# Sequence variants of a minibinder against elongation factor Ts

The target is elongation factor Ts from Eubacteriales.

Target sequence: MLATHMGGKIGVLVDVETDVVNDAVKEMAKNVAMQIAALKPQYTSDSEVSAEYIEYEKEILMAQIQNDPKESQKPAKVIEGMITGRIKKELKEICLLDQTYVKAEDGKQSVAKYVERVAKENGAKITVKGFVRYETGDGIEKKEENFAEEVAKQMEN

Starting binder sequence: QSHSRSLTIVAFRIPVEFLSPEEIQRKVEALAEEIQRRDPKARLEDVEYDPESGTLFIFFVRQ

Modelled complex:
Amino acid sequence: MLATHMGGKIGVLVDVETDVVNDAVKEMAKNVAMQIAALKPQYTSDSEVSAEYIEYEKEILMAQIQNDPKESQKPAKVIEGMITGRIKKELKEICLLDQTYVKAEDGKQSVAKYVERVAKENGAKITVKGFVRYETGDGIEKKEENFAEEVAKQMEN
Amino acid sequence: QSHSRSLTIVAFRIPVEFLSPEEIQRKVEALAEEIQRRDPKARLEDVEYDPESGTLFIFFVRQ
């Protein structure tokens, strides 16, 4: 029932390693879960992104530049810098820890800095180990048992 | 005493009008049973419901 009653129902699991479990760390974990639900990262950190994915993204960006008459005429070093910069921006969007935290008061603080701040304020060592995000309505009719199994698989690691 | 633990939060978006307290309890129990079957060290730490967002938060601690 939880996963089946509306198009776009969202389930999120976040795995947090911490030496302190208190109300502040639990609140942080909720905020990270809500971040994942809203901004749909694909990775926890950029270290998880494969070289093959990066090369594929570079090929897409090069094709976009080659199809733009003004940009395709730029020197090769400028084009290379544009691709490098766009890859960095894309990684910031798809990696949870590098995303701008949606509740950041300055509109700029990353999720990583938010977690680090909570860790410092509570004398804790906190690592976001990973997450799973599931959303119904993408053509998959799954029982809620499948989400529970995904949760259990994440906890095995 | 400080040692590493795993805190797992599970968040579900739940339409409030469709769930009775008994239905919520059954789903939390079923999830806890599945998780504990796969990892006997895991235990249910807390359950919180936020009616404003319609989100059920379930916390497990694993040591």

All structures and binding effects described here come from modeling, and none has been tested experimentally.

(1) Predicted affinity for the R38M/F57I variant goes down. In the binder's first helix, Arg38 forms salt bridges with target Glu149 and Glu156, whereas methionine keeps only the contact with Ala152. On the third strand, Phe57 lies against target Lys30 and Met34, but isoleucine reaches only Lys30. The binder also shifts position. Either swap could be responsible, and neither is kept.

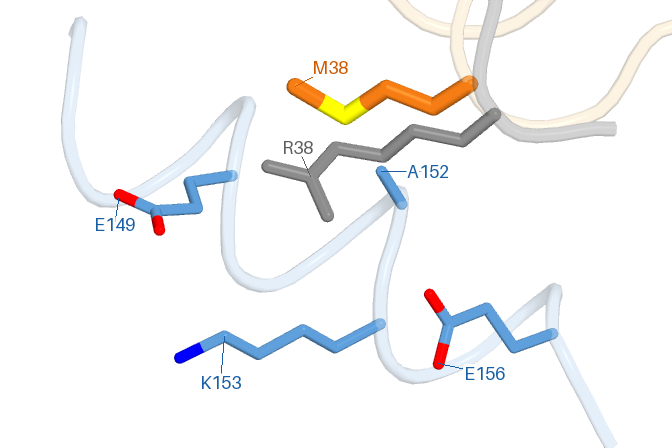
R38M beside target Glu149, Ala152 and Glu156, with the old side chain in gray, the new one in orange and target residues in blue. Only one of the repeated predictions is pictured each time, with dashes for its possible hydrogen bonds; only those that persist from model to model count as bonds in the text.

(2) Put simply, S6R is predicted to make the binder hold the target more tightly. Ser6, on the first strand, hydrogen-bonds to target Asp15. Arginine forms a salt bridge there and extends to target Glu17 and the backbone of Asn157. Its length and charge appear to suit this acidic patch despite the nearby target Lys129. This variant becomes the parent sequence.

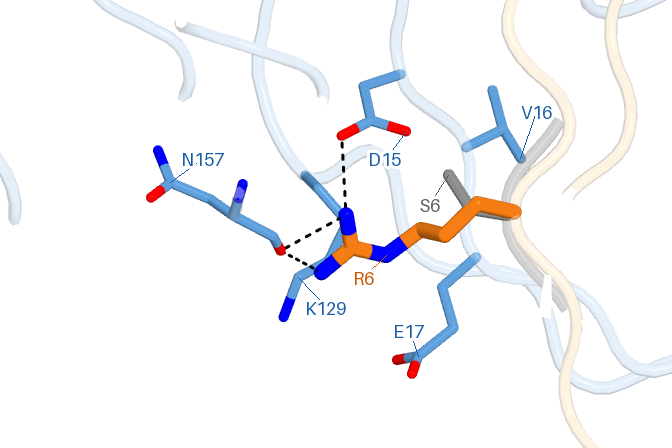
S6R with target Asp15, Glu17, Lys129 and Asn157.

(3) The I9M/P15L variant gives a predicted loss of affinity. First-strand Ile9 pairs its backbone with target Val14 and rests against Val14, Ala29 and Lys30. Methionine instead pairs with Val16 and meets Val25 and Lys26, suggesting that the strand has slipped. In the following binder loop, Leu15 only grazes target Lys9, which proline contacted. The two effects cannot be separated, and the parent stands.

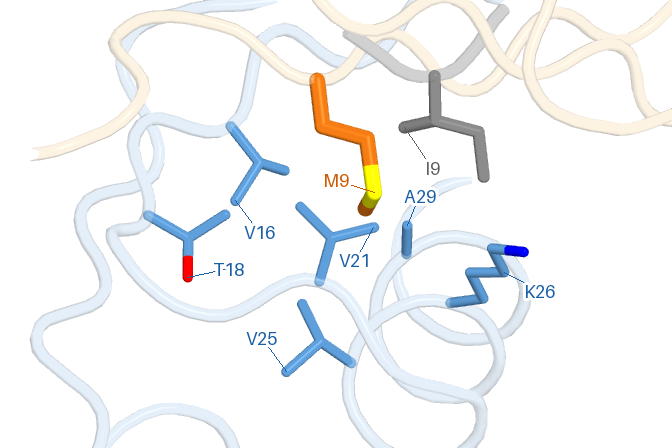
I9M near target Val16, Val25 and Lys26, with the old binder overlaid on the new pose.

(4) Compared with the parent sequence, F59D is computed to be strongly negative for binding. Third-strand Phe59 lies against target Lys26 and Lys30, and with aspartate the binder has no reliable placement. Although both lysines are positive, their long hydrocarbon stems probably favor a nonpolar partner over a short acid. The swap is dropped.

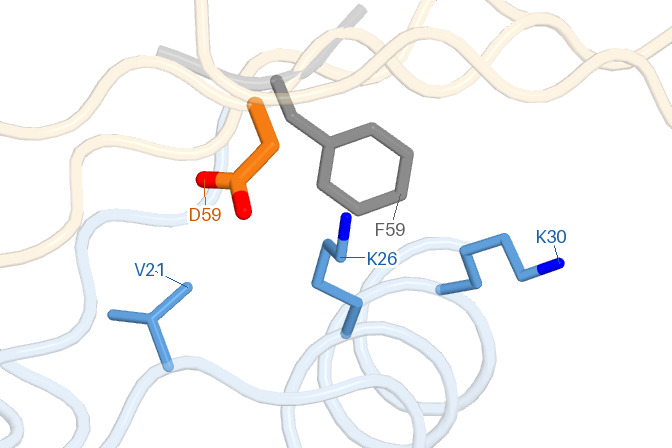
F59D overlaid on the earlier design's pose, near target Lys26 and Lys30.

(5) F12D seems binding-neutral in the model. Phe12, on the first strand, contacts target Glu144, while aspartate only brushes Lys9, Ile10 and Gly11. Binder Leu31 also loses contact with target Ala148. The ring apparently contributes little, and the parent is retained.

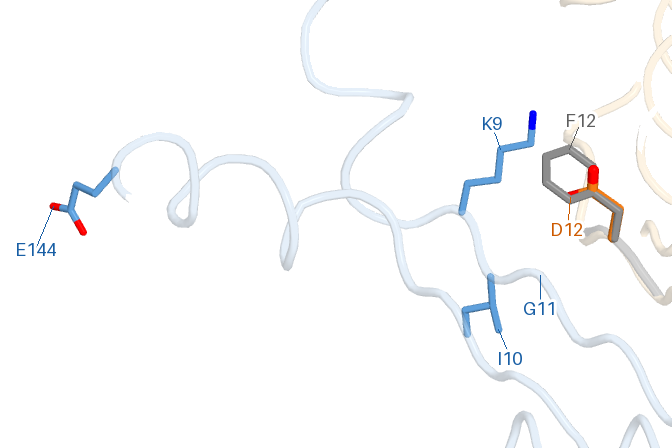
F12D with target Lys9, Ile10, Gly11 and Glu144.

(6) If L7E is introduced, binding is expected to weaken sharply. First-strand Leu7 pairs its backbone with target Val16 and sets its side chain against Val25 and Lys26. With glutamate the binder moves, and position 7 takes over the pairing with target Thr18 from binder Arg5. Binder Arg6 loses its salt bridge to target Asp15. A charge at this largely nonpolar site probably pushes the strand out of register, and the swap is discarded.

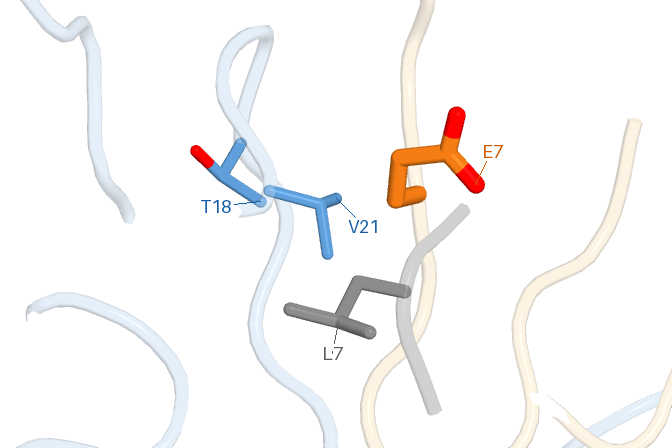
L7E near target Thr18 and Val21, with the old binder overlaid on the new pose.

(7) Predicted affinity for the T8V variant falls. Thr8, in the middle of the first strand, contacts target Leu13 and Met155 and hydrogen-bonds to Asp15. Valine is similar in shape but lacks the hydroxyl, and it turns up paired with target Val16, beside Thr18 and Val21. The changed register may account for the loss, though the contacts do not establish why it changes. Threonine stays.

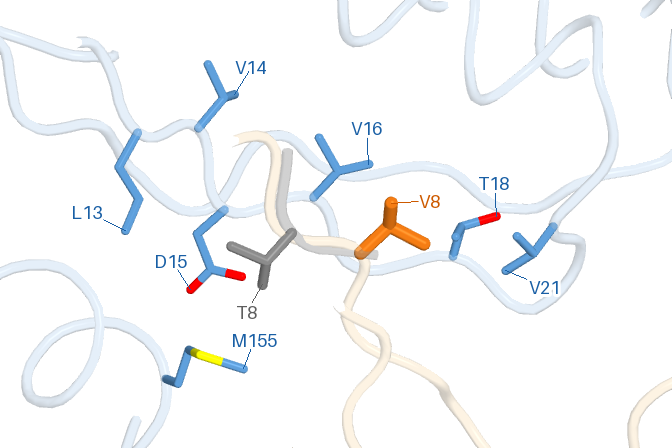
T8V with target Leu13, Asp15, Val16, Thr18 and Val21.

(8) The R5K/I9F pair is predicted to loosen the binder's hold. At the start of the first strand, Arg5 pairs with target Thr18 and contacts Val21, whereas lysine makes only glancing contacts. Phe9 preserves the backbone bond to target Val14, but of isoleucine's three side-chain partners it keeps only Ala29. The ring may fit poorly, although either swap could explain the result. Neither is carried forward.

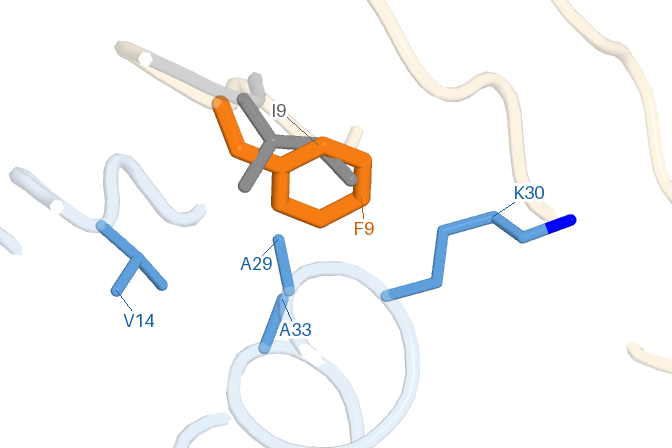
I9F with target Val14, Ala29, Lys30 and Ala33.

(9) For R6Y/F57L, the prediction is a large loss of affinity. Tyrosine gives up the salt bridge between binder Arg6 and target Asp15 and pairs with Val16, previously the partner of binder Leu7. Leu57, like isoleucine earlier, keeps target Lys30 but misses Met34, and binder Glu48 and Phe59 both lose Lys30. A displaced strand and a smaller side chain at position 57 may both contribute. The parent is unchanged.

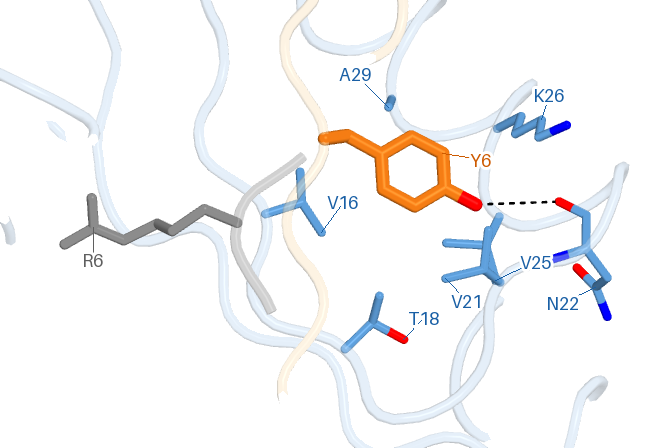
R6Y near target Val16, Thr18, Val21 and Val25, with the old binder overlaid on the new pose.

(10) Against the parent sequence, S4L/E33R is computed to be positive for binding. Ser4, in the loop before the first strand, contacts target Glu17, and leucine extends this to Thr18 and Asp19. Position 33, in the binder's first helix, has no lasting target contact as either residue. The wider coverage by leucine is a plausible cause, but an indirect effect of the charge reversal cannot be excluded. Both swaps enter the parent sequence.

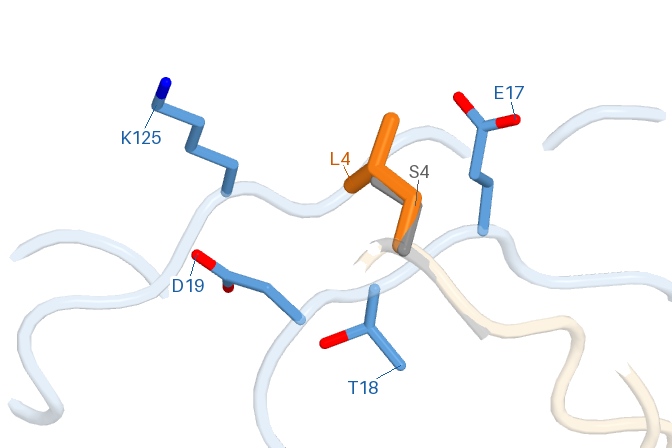
S4L with target Glu17, Thr18 and Asp19.

(11) S2P/F60E seems to hurt modeled binding badly. Near the binder's N-terminus, proline loses serine's faint contact with target Asp19. Third-strand Phe60 has no persistent target contact, while glutamate meets Met155. These small changes do not explain so large a loss. Phe60 might support the binder's own fold, but it is not tested alone. Both swaps are dropped.

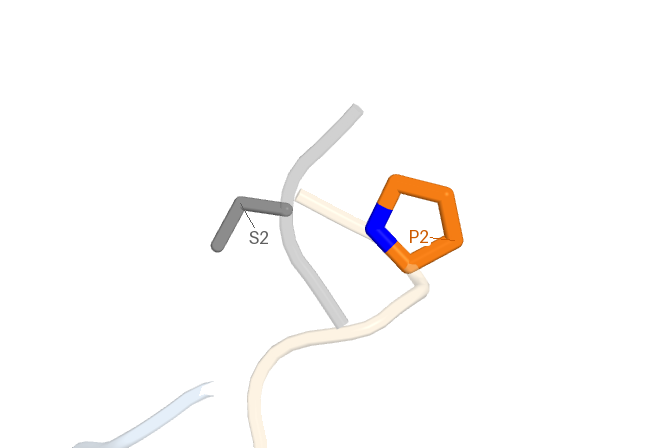
S2P, with the old binder overlaid on the new pose and no target residue close enough to draw.

(12) If Q1S and L31T are introduced, binding is expected to improve. The binder's first residue stays clear of the target in both forms. In the first helix, Leu31 contacts target Ala148 and Val151, and threonine gives up both. Elsewhere, binder Asp39 gains target Met155 and binder Arg6 moves from target Glu17 toward Asp15, while binder Arg38 and Arg62 lose contacts. The contacts offer no clear reason for the gain. This variant becomes the parent sequence.

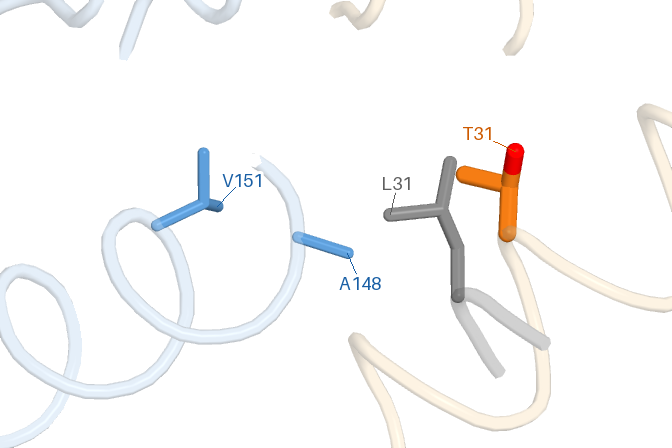
L31T with target Ala148 and Val151.

(13) Predicted affinity for the F59M variant stays about the same. Methionine lies against target Lys26 and Lys30 just as phenylalanine does. Taken with the aspartate result, this suggests that position 59 needs a sizable nonpolar side chain, which need not be aromatic. The parent keeps Phe59.

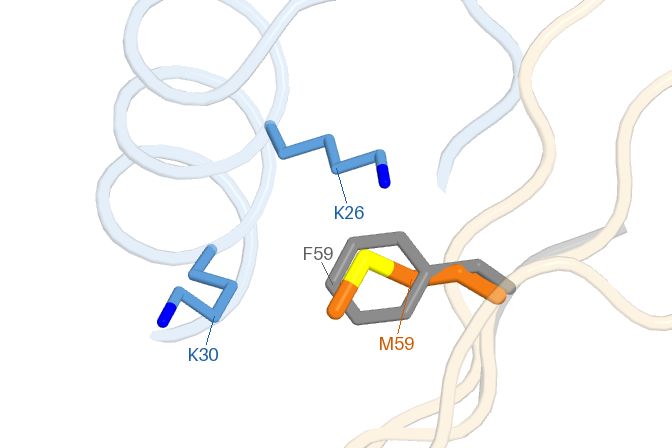
F59M with target Lys26 and Lys30.

(14) I9W/F59D is predicted to make the binder hold the target far less tightly. Ile9 and Phe59 both adjoin target Lys30 in the parent, and the variant yields no dependable model of the complex. Tryptophan may be too bulky, but F59D alone had a similar effect in an earlier parent, so the cost of Trp9 is unknown. Neither swap is kept.

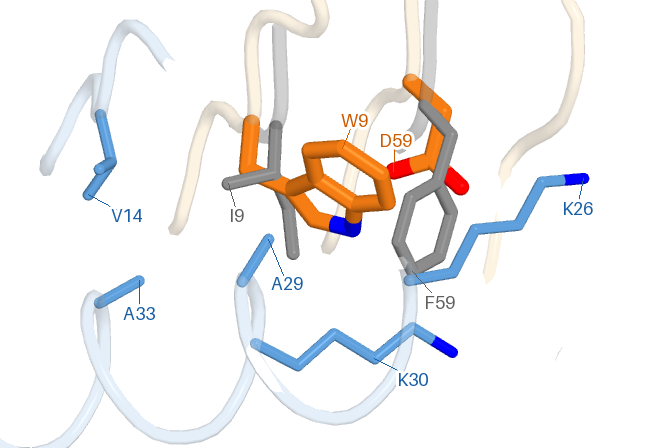
I9W and F59D with target Val14, Lys26, Ala29 and Lys30.

(15) The L7T/T8G variant gives a large predicted loss of affinity. Thr7 keeps the backbone bond to target Val16. Gly8, however, loses the hydrogen bond to target Asp15 and scarcely reaches Leu13. Glycine tends to destabilize strands and threonine offers less nonpolar surface than leucine, so both may weaken this central segment. The parent stands.

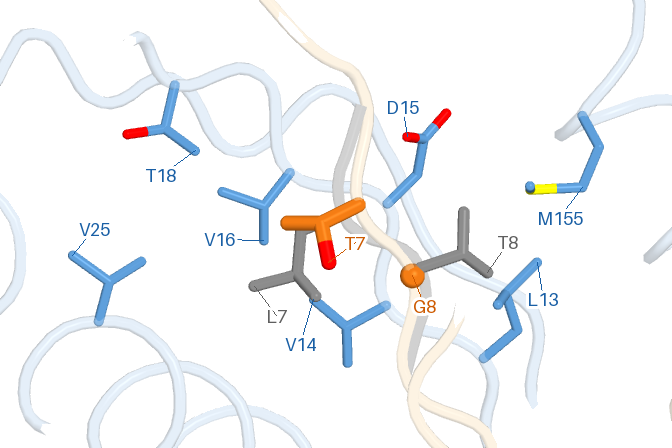
L7T and T8G with target Leu13, Val14, Asp15 and Val16.

(16) Relative to the parent sequence, T8I/K27I is computed to be flat for binding. Ile8 loses the hydrogen bond to target Asp15 but keeps Leu13 and adds Met155. In the first helix, Lys27 bridges to target Glu144 while sitting near the like-charged Lys9, and isoleucine trades both for contacts with target His5 and Met6. Binder Arg6 gains a salt bridge to target Glu17. Gains and losses may cancel, and the Thr8 hydroxyl appears dispensable in this setting. The swaps are not adopted.

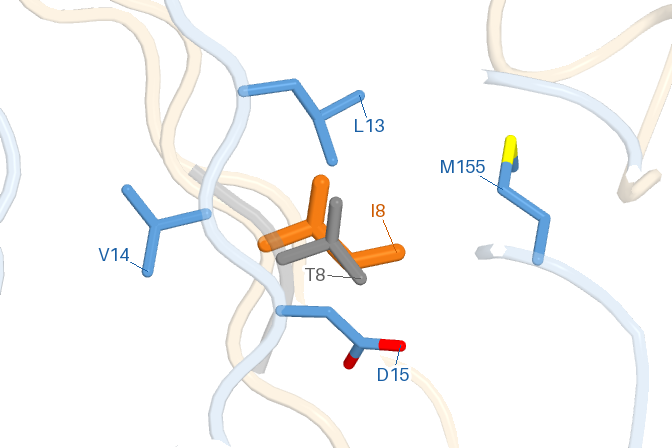
T8I with target Leu13, Asp15 and Met155.

(17) S53Y appears neutral for predicted binding. Ser53, in the loop before the third strand, contacts target Met34, and the much larger tyrosine finds no additional partner. The position seems to tolerate bulk without benefiting from it, and serine is retained.

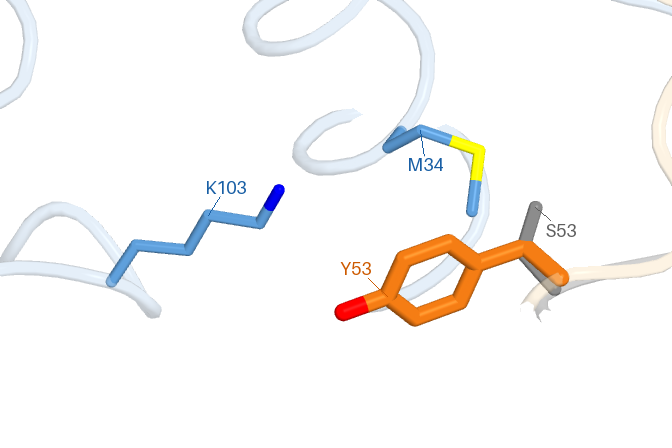
S53Y with target Met34 and Lys103.

(18) If R38Y is introduced, binding is expected to stay about the same. In this parent, Arg38 contacts only target Ala152 and no longer forms its original salt bridges. Tyrosine adds target Val151 and Met155, but broader coverage of this target helix brings no evident benefit. The parent is unchanged.

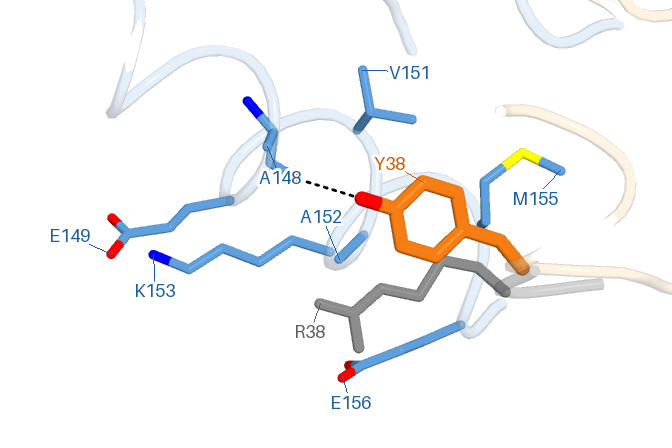
R38Y with target Val151, Ala152 and Met155.

(19) Predicted affinity for the H3P/R38M variant is essentially unchanged. In the N-terminal loop, proline skims target Thr18 and Asp19 as histidine does. Met38 spreads from target Ala152 to Ala148, Val151 and Met155. Its tolerance here hints that F57I caused the loss in the first variant, although the parent and the accompanying swap both differ. Neither swap is kept.

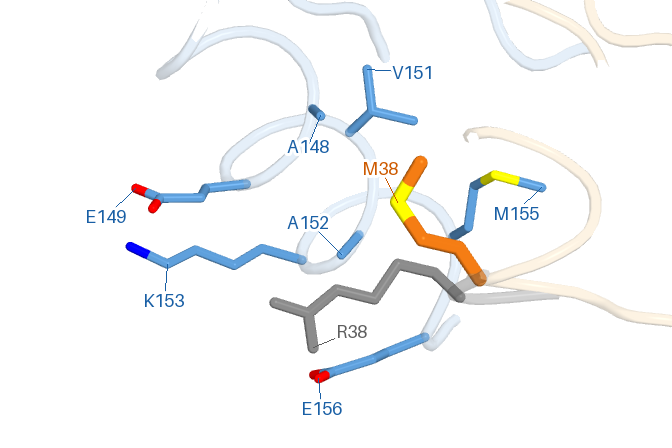
R38M with target Ala148, Val151, Ala152 and Met155.

The best design overall is variant 12, which carries Q1S, S4L, S6R, L31T and E33R. Its predicted binding is far better than that of the starting binder, and its interface is modeled with confidence.

Final binder sequence: SSHLRRLTIVAFRIPVEFLSPEEIQRKVEATAREIQRRDPKARLEDVEYDPESGTLFIFFVRQ

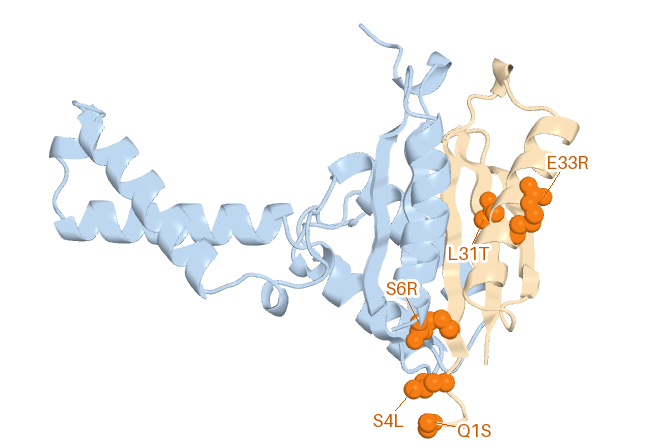
The final complex, with the target in pale blue, the binder in pale orange and side chains that differ from the start as orange spheres.

Against this target, the predictions favor a binder strand held in register, with Arg5, Leu7, Ile9, Ala11 and Arg13 pairing through their backbones with target Thr18, Val16, Val14, Val12 and Ile10. They favor arginine at binder position 6 for target Asp15, leucine at 7, and threonine or possibly isoleucine at 8, over target Leu13. Isoleucine appears to suit position 9, although each alternative came with a second swap. Leucine at 4 and threonine at 31 are also favored, with the same caveat.

Across target Lys26, Lys30 and Met34, the models favor phenylalanine or methionine at binder position 59 and probably phenylalanine at 57. Binder Glu45, Asp46 and Glu48 supply the salt bridges to those lysines, though they are not varied here. Binder positions 12, 38 and 53 appear tolerant, and extra contacts from 38 bring no predicted gain. The predictions argue against acids at binder positions 7 and 59, valine and probably glycine at 8, the S2P/F60E combination, and swaps that move the first strand out of register.